# Nanobody substitutions at the interface with QueH

The target was the epoxyqueuosine reductase QueH from Clostridia.

Target sequence: MNEEYKGQKWLLHQCCGPCSMWPLDTLLHAGVDVTLLFFNPNIHPNMEWRRRMENASKAAAYYEIPLIVNPLCVPSAWRERANDGAGRCRFCYRVRLEHLAKVAHRLGIKYVSTTLLVSPWQNRDVLIEEGRRACEPYSIEFVPCDWRNGYRRGQQMAKEIGLYRQKYCGCILSLEASDFYEKIAREHDTLVLQDTLTRCDRSRLVSDGVFDEAVV

Starting nanobody, numbered sequentially along the chain: QVQLVESGGGLVQAGGSLRLSCAASGFTISTYDMAWFRRAPGKEREFVAAIWRRGSLTFYTDSVKGRFTISRDHAKNTVSLQMNSLRPEDTAVYYCAAVGPVILIVSEEFYDYWGQGTRVTVSA

Predicted complex (target, then binder):
């Protein structure tokens, strides 16, 4: 980490609890003042969204980090893109990174990144491209952190504190395509979660994946 | 038993100020994120402001940003809303709310505990 970030405020997009462990540990040891944003309208169905949100909250609590949650969950938007291939991944990044930039702007935060950058399975070039594009209108720096060599360590940290480790990327299409569909459905039927809201379709999707802002 | 009680509402002329207070009993606010919501006549209840349990992070809806300040006092176990430069459209019943593990949420259904509300009327 560059010394220029010590003491600076960052808004960090949190894709899940386990994926955030290594980035958070790294940033906090560098002295960064981190706030998390959980905004993942790509996570379906509602019970999986609730499950991942609660585990993101556990990770935030473990590090004593403020967590902002946007409860949007929009399976219909992802079904509309069933045949888009790589374009669906770009859409998924764009939606989340545009919201990240808007929230950072409203908070007066000049630096942002995403825990998606920890994953060796994500398209890093597209993530950086979409992140920089989303931040440009606000003069916010999208920091292209490379946390991939800590991916396995982060997953081990998540296991040590009892976080849920996901079986699919999150969207309804990836769930239906996975070998785990029936198992995940049974797990959802038996979960006892906080009696908090199922959050799907709370906001409208407007053109090109831009959402009506309901948070901050 | 857990209880939130709002006070400080009343009638005020446009441009004036009020300070709302919310007293918590049955729990300590130091472990909760606190928020204010409001319901204008004929409208749905809407988010106004929230403060992180440790106080360093606050959030405001656009229409009140710069005019309202949320704060907490752990010694008195209260959260307050200082409302300055009041406008007629700020007329509403104001509610105090608390939530445990989730920090900033504008959606009322996440909040575990609610007060009964205090009325604020801003005359033109």
């Amino acid at each position: 980490m560059n010394e220029e970030y010590k003491g600076q405020k960052w808004l960090l997009h949190q894709c899940c609890g386990p994926c955030s462990m290594w980035p958070l540990d790294t940033l906090l040891h560098a002295g960064v003042d981190v706030t998390l944003l959980f905004f993942n309208p790509n996570i379906h169905p509602n019970m999986e969204w609730r499950r991942r949100m609660e585990n993101a909250s556990k990770a935030a609590a473990y590090y004593e980090i403020p967590l902002i949650v946007n409860p949007l969950c929009v399976p219909s938007a992802w079904r509309e893109r069933a045949n888009d291939g790589a374009g669906r991944c770009r859409f998924c990044y764009r939606v989340r990174l545009e919201h990240l930039a808007k929230v950072a702007h409203r908070l007066g935060i000049k630096y942002v990144s995403t825990t998606l950058l920890v994953s060796p399975w994500q398209n890093r070039d597209v993530l950086i491209e979409e992140g920089r594009r989303a931040c440009e209108p606000y003069s916010i720096e999208f920091v292209p952190c490379d946390w991939r060599n800590g991916y396995r360590r982060g997953q081990q940290m998540a296991k040590e504190i009892g976080l849920y480790r996901q079986k699919y990327c999150g969207c309804i299409l990836s769930l239906e395509a996975s070998d785990f569909y029936e198992k995940i459905a049974r797990e959802h039927d038996t979960l006892v979660l906080q009696d908090t809201l199922t959050r799907c379709d709370r906001s409208r999707l407007v053109s090109d994946g831009v959402f009506d802002e309901a948070v901050v | 038993q857990v209880q939130l009680v709002e006070s400080g509402g009343g009638l005020v002329q446009a441009g004036g100020s009020l300070r709302l207070s919310c007293a918590a009993s049955g729990f300590t606010i130091s472990t909760y994120d606190m928020a204010w919501f409001r319901r204008a006549p004929g409208k749905e209840r809407e988010f106004v402001a929230a403060i992180w349990r440790r106080g360093s992070l606050t959030f405001y809806t656009d229409s009140v940003k710069g005019r309202f300040t949320i704060s907490r006092d752990h010694a008195k176990n209260t959260v307050s809303l200082q409302m300055n430069s009041l406008r007629p459209e700020d007329t509403a019943v104001y509610y105090c709310a608390a939530v445990g593990p989730v920090i900033l949420i504008v959606s009322e259904e996440f909040y575990d505990y609610w007060g009964q509300g205090t009325r604020v009327t801003v005359s033109a």

The structures and outcomes described here were predicted by computation, and none was measured in an experiment.

## Trial 1: V102N and F110W

Following V102N and F110W, both in CDR3, the target was predicted to be bound better than by the starting design. The starting nanobody could not be placed reliably on QueH, whereas this variant settled into a defined position. Its N102 formed a hydrogen bond to the backbone of target I65, and W110 rested against target W49 and M53.

An asparagine side chain can hydrogen-bond where valine cannot, and an aromatic ring suits tryptophan and methionine neighbours. Because the substitutions came together, neither could take the credit alone. The variant became the current lead.

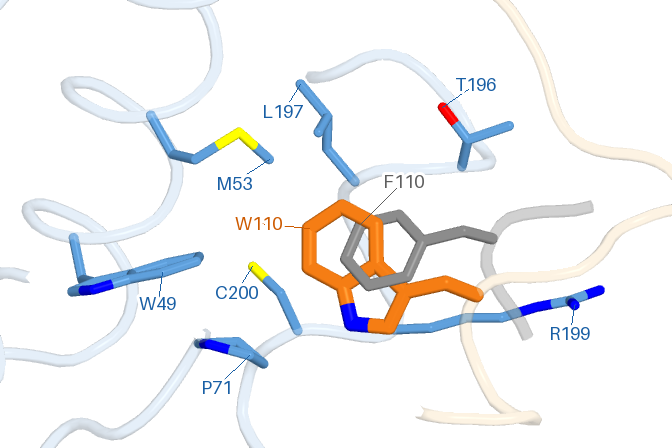
F110W, with the old side chain in gray, the new one in orange, and target residues including W49, M53 and P71 in blue. These views use one predicted model apiece and draw its polar contacts as dashes; a bond that most other predictions lack is treated as absent in the text.

## Trial 2: W52V and L57M

For the variant with W52V and L57M in CDR2, the predicted affinity declined sharply. In the current lead, W52 lay against target I65 and P66, and L57 against target P66 and I68. After the substitutions, no dependable binding arrangement emerged.

Valine offers far less surface than tryptophan, and methionine is more flexible than leucine, so either change may have spoiled the fit to this nonpolar stretch. Neither was kept.

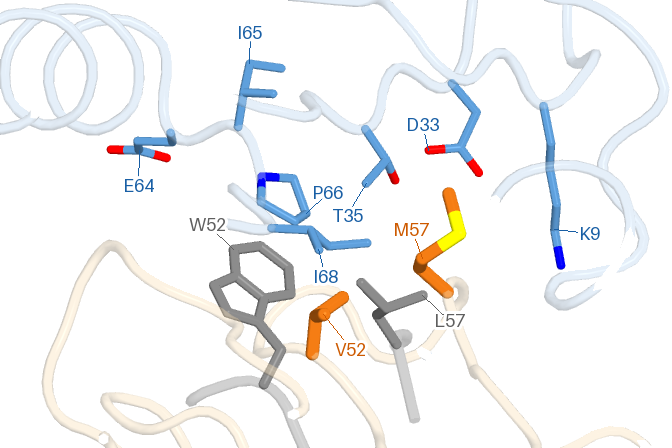
W52V and L57M beside target E64, I65, P66 and I68.

## Trial 3: L104Y and Y111F

Judged against the current lead, L104Y with Y111F conferred greatly diminished binding in the model. Within CDR3, L104 had made backbone-to-backbone hydrogen bonds with target L67 and V69, while Y111 had no consistent partner on the target. The variant's position on QueH was uncertain.

Backbone bonds need no particular side chain, but a bulky tyrosine might have kept the chains from lining up. The loss of the Y111 hydroxyl could also have mattered. The current lead was retained.

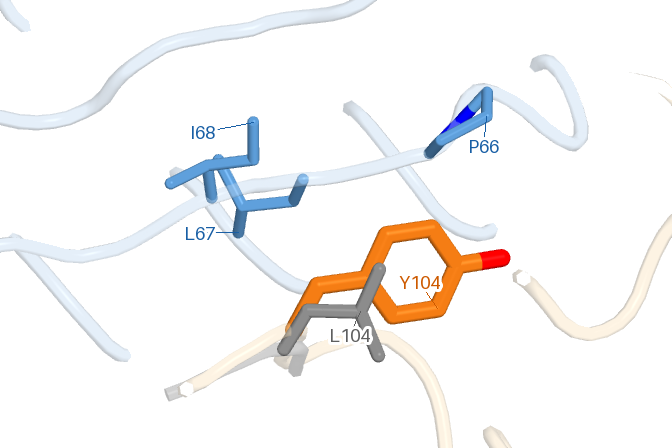
L104Y alongside target P66, L67 and I68.

## Trial 4: W52H and W110F

With W52H and W110F, the modelled complex seemed more loosely bound. Binder W52 had covered target I65 and P66, and W110 had met target W49 and M53, but the variant could not be positioned with confidence.

Histidine is smaller and more polar than tryptophan, which may have made it a poor partner for isoleucine and proline. Phenylalanine kept position 110 aromatic and nonpolar, and its separate effect could not be read from this pair. Both substitutions were dropped.

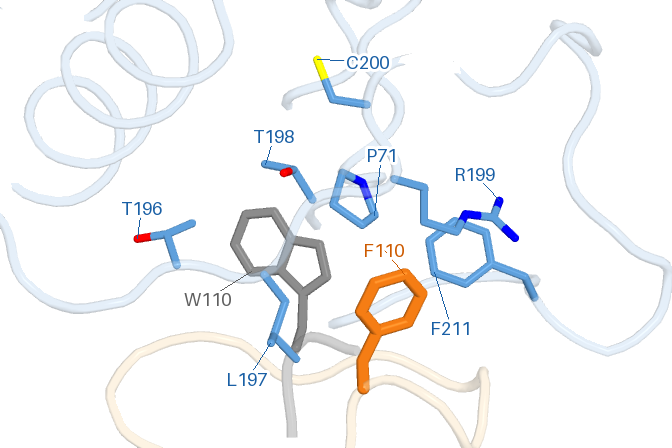
W110F with target P71, L197, R199 and C200 among its neighbours.

## Trial 5: P101L

Following P101L in CDR3, the target was expected to be bound far better than by the current lead. Proline had only grazed target S57, a helix residue, whereas leucine packed against it. Next door, binder N102 gained a backbone hydrogen bond to the same serine.

Leucine reaches further than proline and frees the backbone from the constraint of a ring. The gain therefore plausibly reflected both closer packing and a loop better able to settle against the helix. This variant became the current lead.

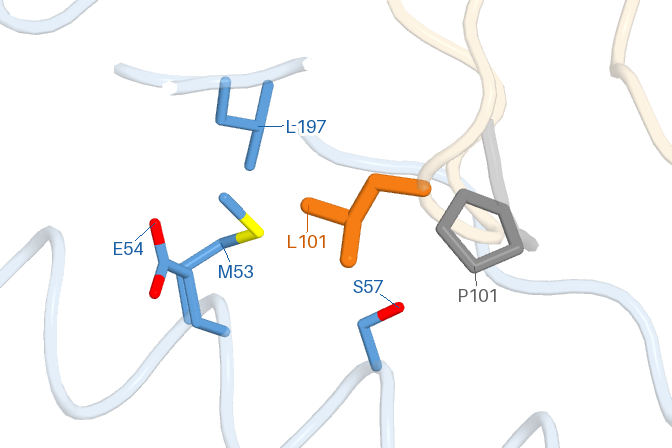
P101L near target M53, E54, S57 and L197, with the old binder laid onto the new pose.

## Trial 6: N102L

For the N102L variant, the computed affinity declined. Leucine preserved the backbone hydrogen bond to target S57 and the packing against target A61, but the hydrogen bond to the backbone of target I65 disappeared and the nanobody shifted.

Leucine and asparagine have similar shapes, so the comparison pointed to the amide as the useful feature. An exposed backbone group can need a polar partner even among nonpolar side chains. N102 stayed.

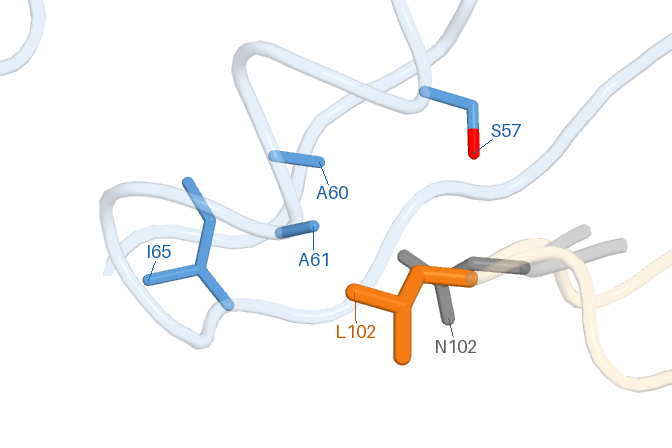
N102L among target S57, A60, A61 and I65.

## Trial 7: Y32H and E109D

Judged against the current lead, Y32H in CDR1 and E109D in CDR3 conferred essentially no change in predicted binding. Neither tyrosine nor histidine at position 32 engaged the target consistently. Binder E109 had brushed target R202, S203 and R204, and the shorter aspartate made no lasting contact.

An acidic residue near arginines can look important, but this marginal contact apparently contributed little. With no gain, the pair was not carried forward.

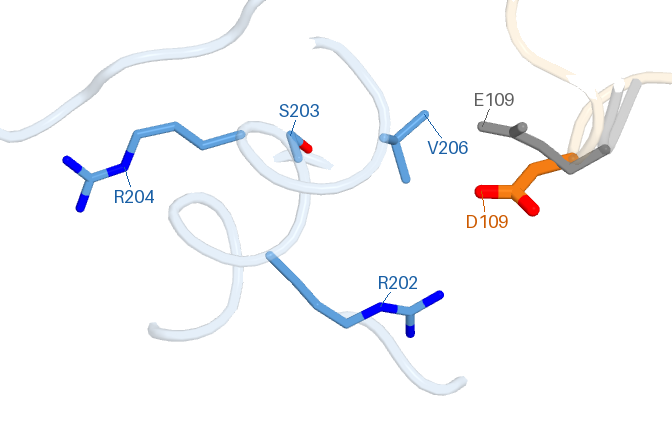
E109D near target R202, S203, R204 and V206.

## Trial 8: L104N and I105T

With L104N and I105T, the predicted complex seemed much more loosely bound. In the current lead, L104 paired its backbone with target L67 and V69 and leaned on target I68, while I105 contacted target V69 and P71. The variant had no well-defined placement.

Both substitutions put polar groups where CDR3 faced the nonpolar side chains of a target strand. Burying such groups without partners is costly and may have undermined the backbone pairing too, although the share of each substitution was unknown. Neither was adopted.

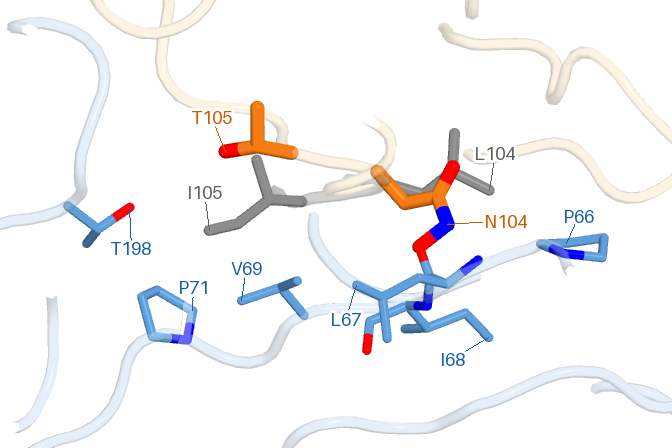
L104N and I105T along target L67, I68, V69 and P71.

## Trial 9: Y111R

Following Y111R, the target was predicted to be bound far worse than by the current lead. Neither residue at position 111 held a steady contact with QueH, yet the nanobody moved and its W110 lost contact with target R50.

Direct contacts at position 111 did not explain the loss. Tyrosine may have supported the shape of CDR3 in a way that a flexible, charged arginine could not. Y111 was kept.

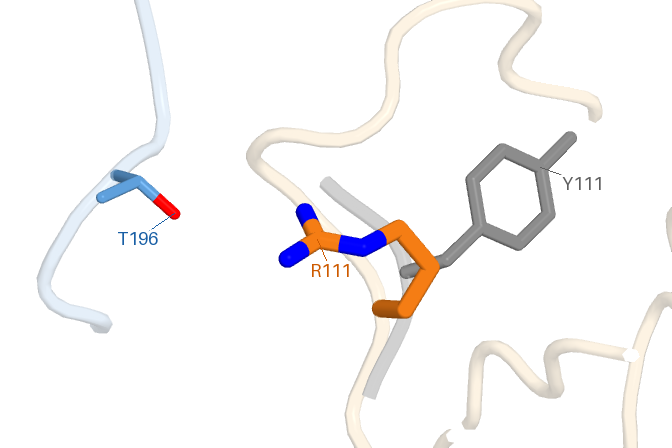
Y111R shown with target T196.

## Trial 10: L101T and W110L

For the variant carrying L101T and W110L, the modelled affinity fell steeply. Binder L101 had rested on target S57, and W110 on target W49, R50 and M53. No reliable complex was obtained after the change.

Threonine is shorter and more polar than leucine, and leucine lacks the flat face of an aromatic ring. Either could have weakened the hold on this helix, and the pair was set aside.

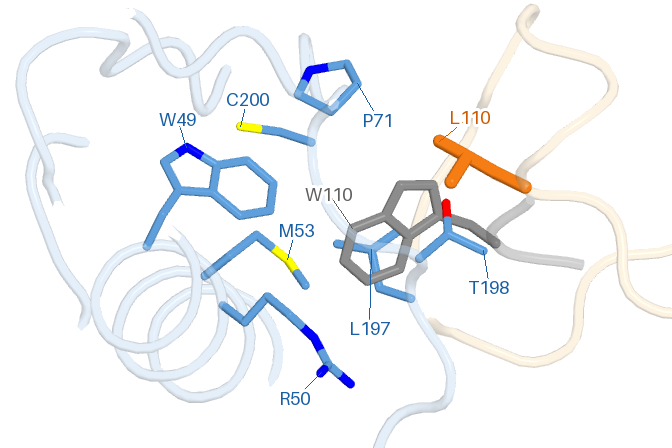
W110L facing target W49, R50, M53 and P71.

## Trial 11: N102F and Y111L

Judged against the current lead, N102F with Y111L conferred much weaker predicted binding. N102 had been hydrogen-bonded to target S57 and I65 and had touched target A61, while Y111 had no regular contact. Where the variant would sit was unclear.

Phenylalanine removed the amide and added bulk, and leucine may have disturbed the loop support proposed for Y111. Both positions had been sensitive to single substitutions, so either could have been responsible. The current lead stood.

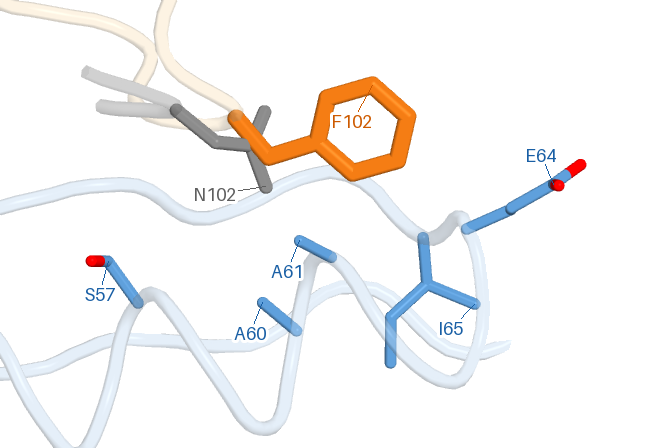
N102F beside target S57, A60, A61, E64 and I65.

## Trial 12: V106A and W110F

With V106A and W110F in CDR3, the modelled complex seemed more tightly bound. Alanine gave up the contact that V106 had made with target V215, and the nanobody shifted. F110 kept the tryptophan's contacts with target W49, R50 and M53 and also reached target P71.

The smaller side chains may have let the loop seat more snugly, though their effects were not separated. Tryptophan was evidently not required at position 110 in this setting, which hinted that W52H had been the liability in trial 4. The variant became the current lead.

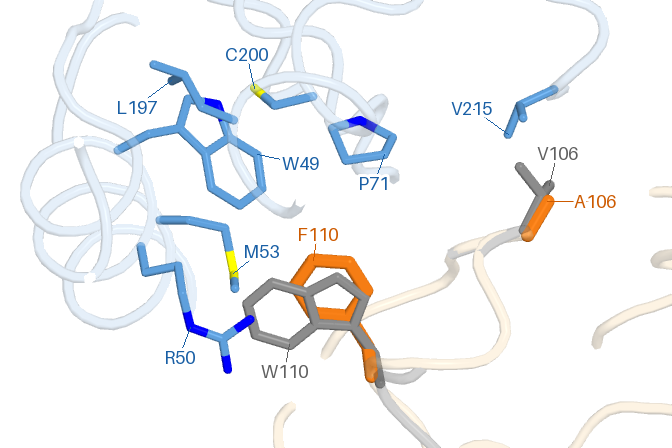
W110F and V106A with target W49, R50, M53, P71 and V215.

## Trial 13: T58L and L101M

Following T58L in CDR2 and L101M in CDR3, the target was expected to be bound about as well as by the current lead. Position 58 had no stable target contact with either side chain. L101 now lay against target M53, and methionine extended that contact to target E54 and S57.

Position 101 thus appeared to accept another sizeable nonpolar residue, but touching more of the helix brought no evident benefit in this pair. Neither substitution was carried forward.

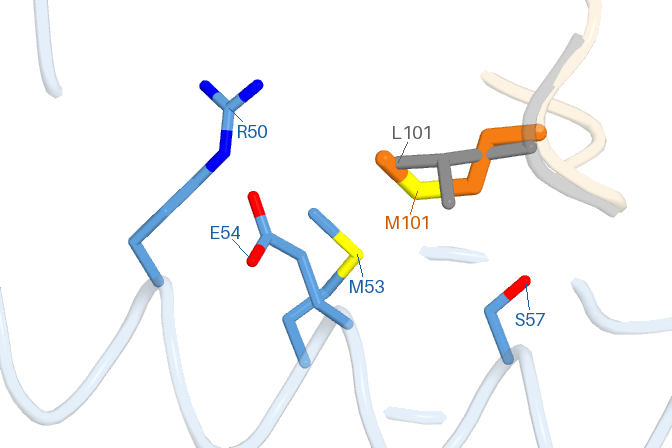
L101M next to target R50, M53, E54 and S57.

## Trial 14: I105Q

For the I105Q variant, the predicted affinity dropped greatly. Isoleucine had packed against target V69 and P71. Glutamine still touched V69 and added a hydrogen bond to its backbone, but no longer contacted P71. Elsewhere, binder L101 regained contact with target S57.

The new interactions probably could not repay the lost nonpolar packing and the cost of taking an amide out of water. A hydrogen bond has to be weighed against what it replaces, and I105 was retained.

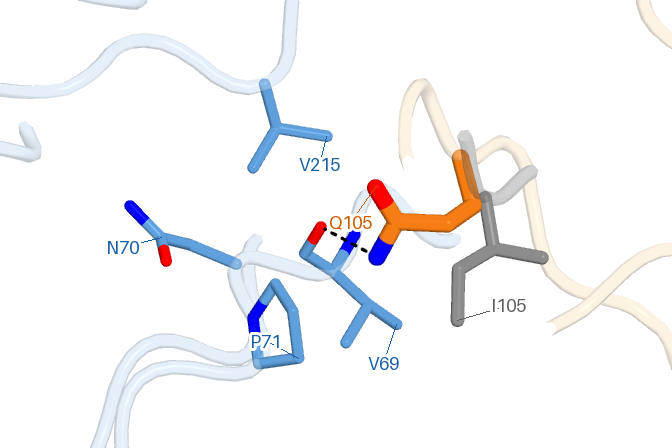
I105Q near target V69, N70, P71 and V215.

## Trial 15: F59L and A106L

Judged against the current lead, F59L in CDR2 and A106L in CDR3 conferred no appreciable change in computed binding. L59 kept the phenylalanine's contact with target V216 and added target I68, while L106 restored a contact with target V215.

These valines form the very end of the target chain, which may be too mobile to reward extra packing. The two substitutions could also have offset each other. The current lead was unchanged.

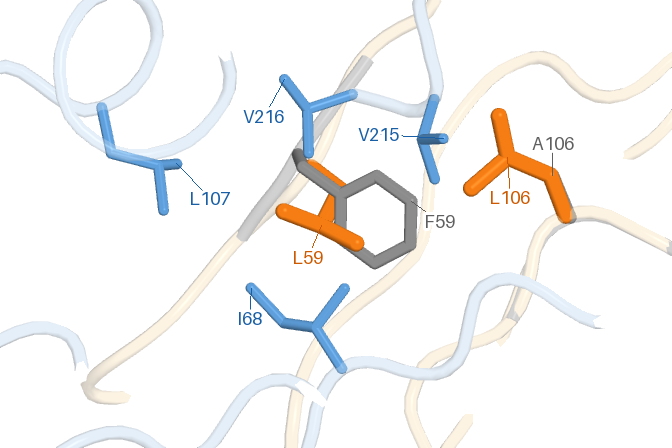
F59L and A106L with target I68, L107, V215 and V216.

## The final design and what QueH wants from a binder

The best design overall came from trial 12 and was predicted to bind far better than the start, with a confidently modelled interface. It carried P101L, V102N and V106A, position 110 having returned to phenylalanine.

Final nanobody: QVQLVESGGGLVQAGGSLRLSCAASGFTISTYDMAWFRRAPGKEREFVAAIWRRGSLTFYTDSVKGRFTISRDHAKNTVSLQMNSLRPEDTAVYYCAAVGLNILIASEEFYDYWGQGTRVTVSA

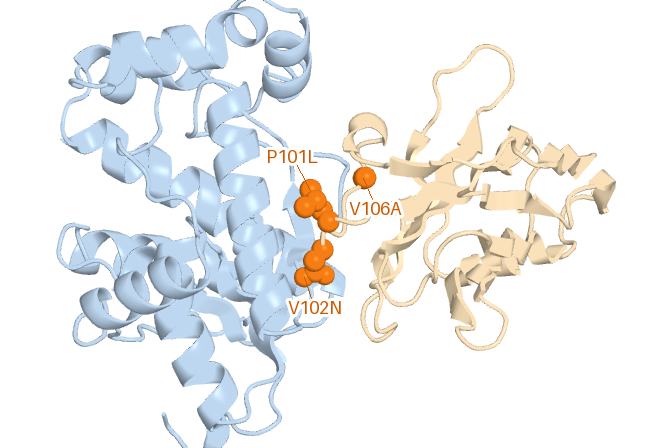
The whole final complex, with the target in pale blue, the binder in pale orange, and side chains that differ from the start as orange spheres.

The predictions favored a CDR3 that paired its backbone with the target strand at L67 and V69 while covering the nearby helix. Along the strand, this meant nonpolar side chains at binder I103, L104 and I105, with the clearest evidence for I105. Against the helix, it meant leucine or perhaps methionine at 101, and an aromatic ring at 110 facing target W49, R50 and M53. Position 102 was best served by asparagine, which could bond to the backbone of target I65.

In CDR2, the predictions favored keeping the hydrophobic W52 and L57 over target I65, P66 and I68. The final model also had salt bridges from binder R54 to target E64 and from framework D62 to target R106, whose backbone was hydrogen-bonded to binder K65, although no trial varied these polar residues.

The changes tried at binder positions 32, 58, 59, 106 and 109 appeared to be tolerated. The predictions argued against proline at 101, a nonpolar replacement at 102, polar side chains in the segment at 104 and 105, and probably a smaller residue at 52. They also favored leaving Y111 in place, even though it made no steady contact with the target.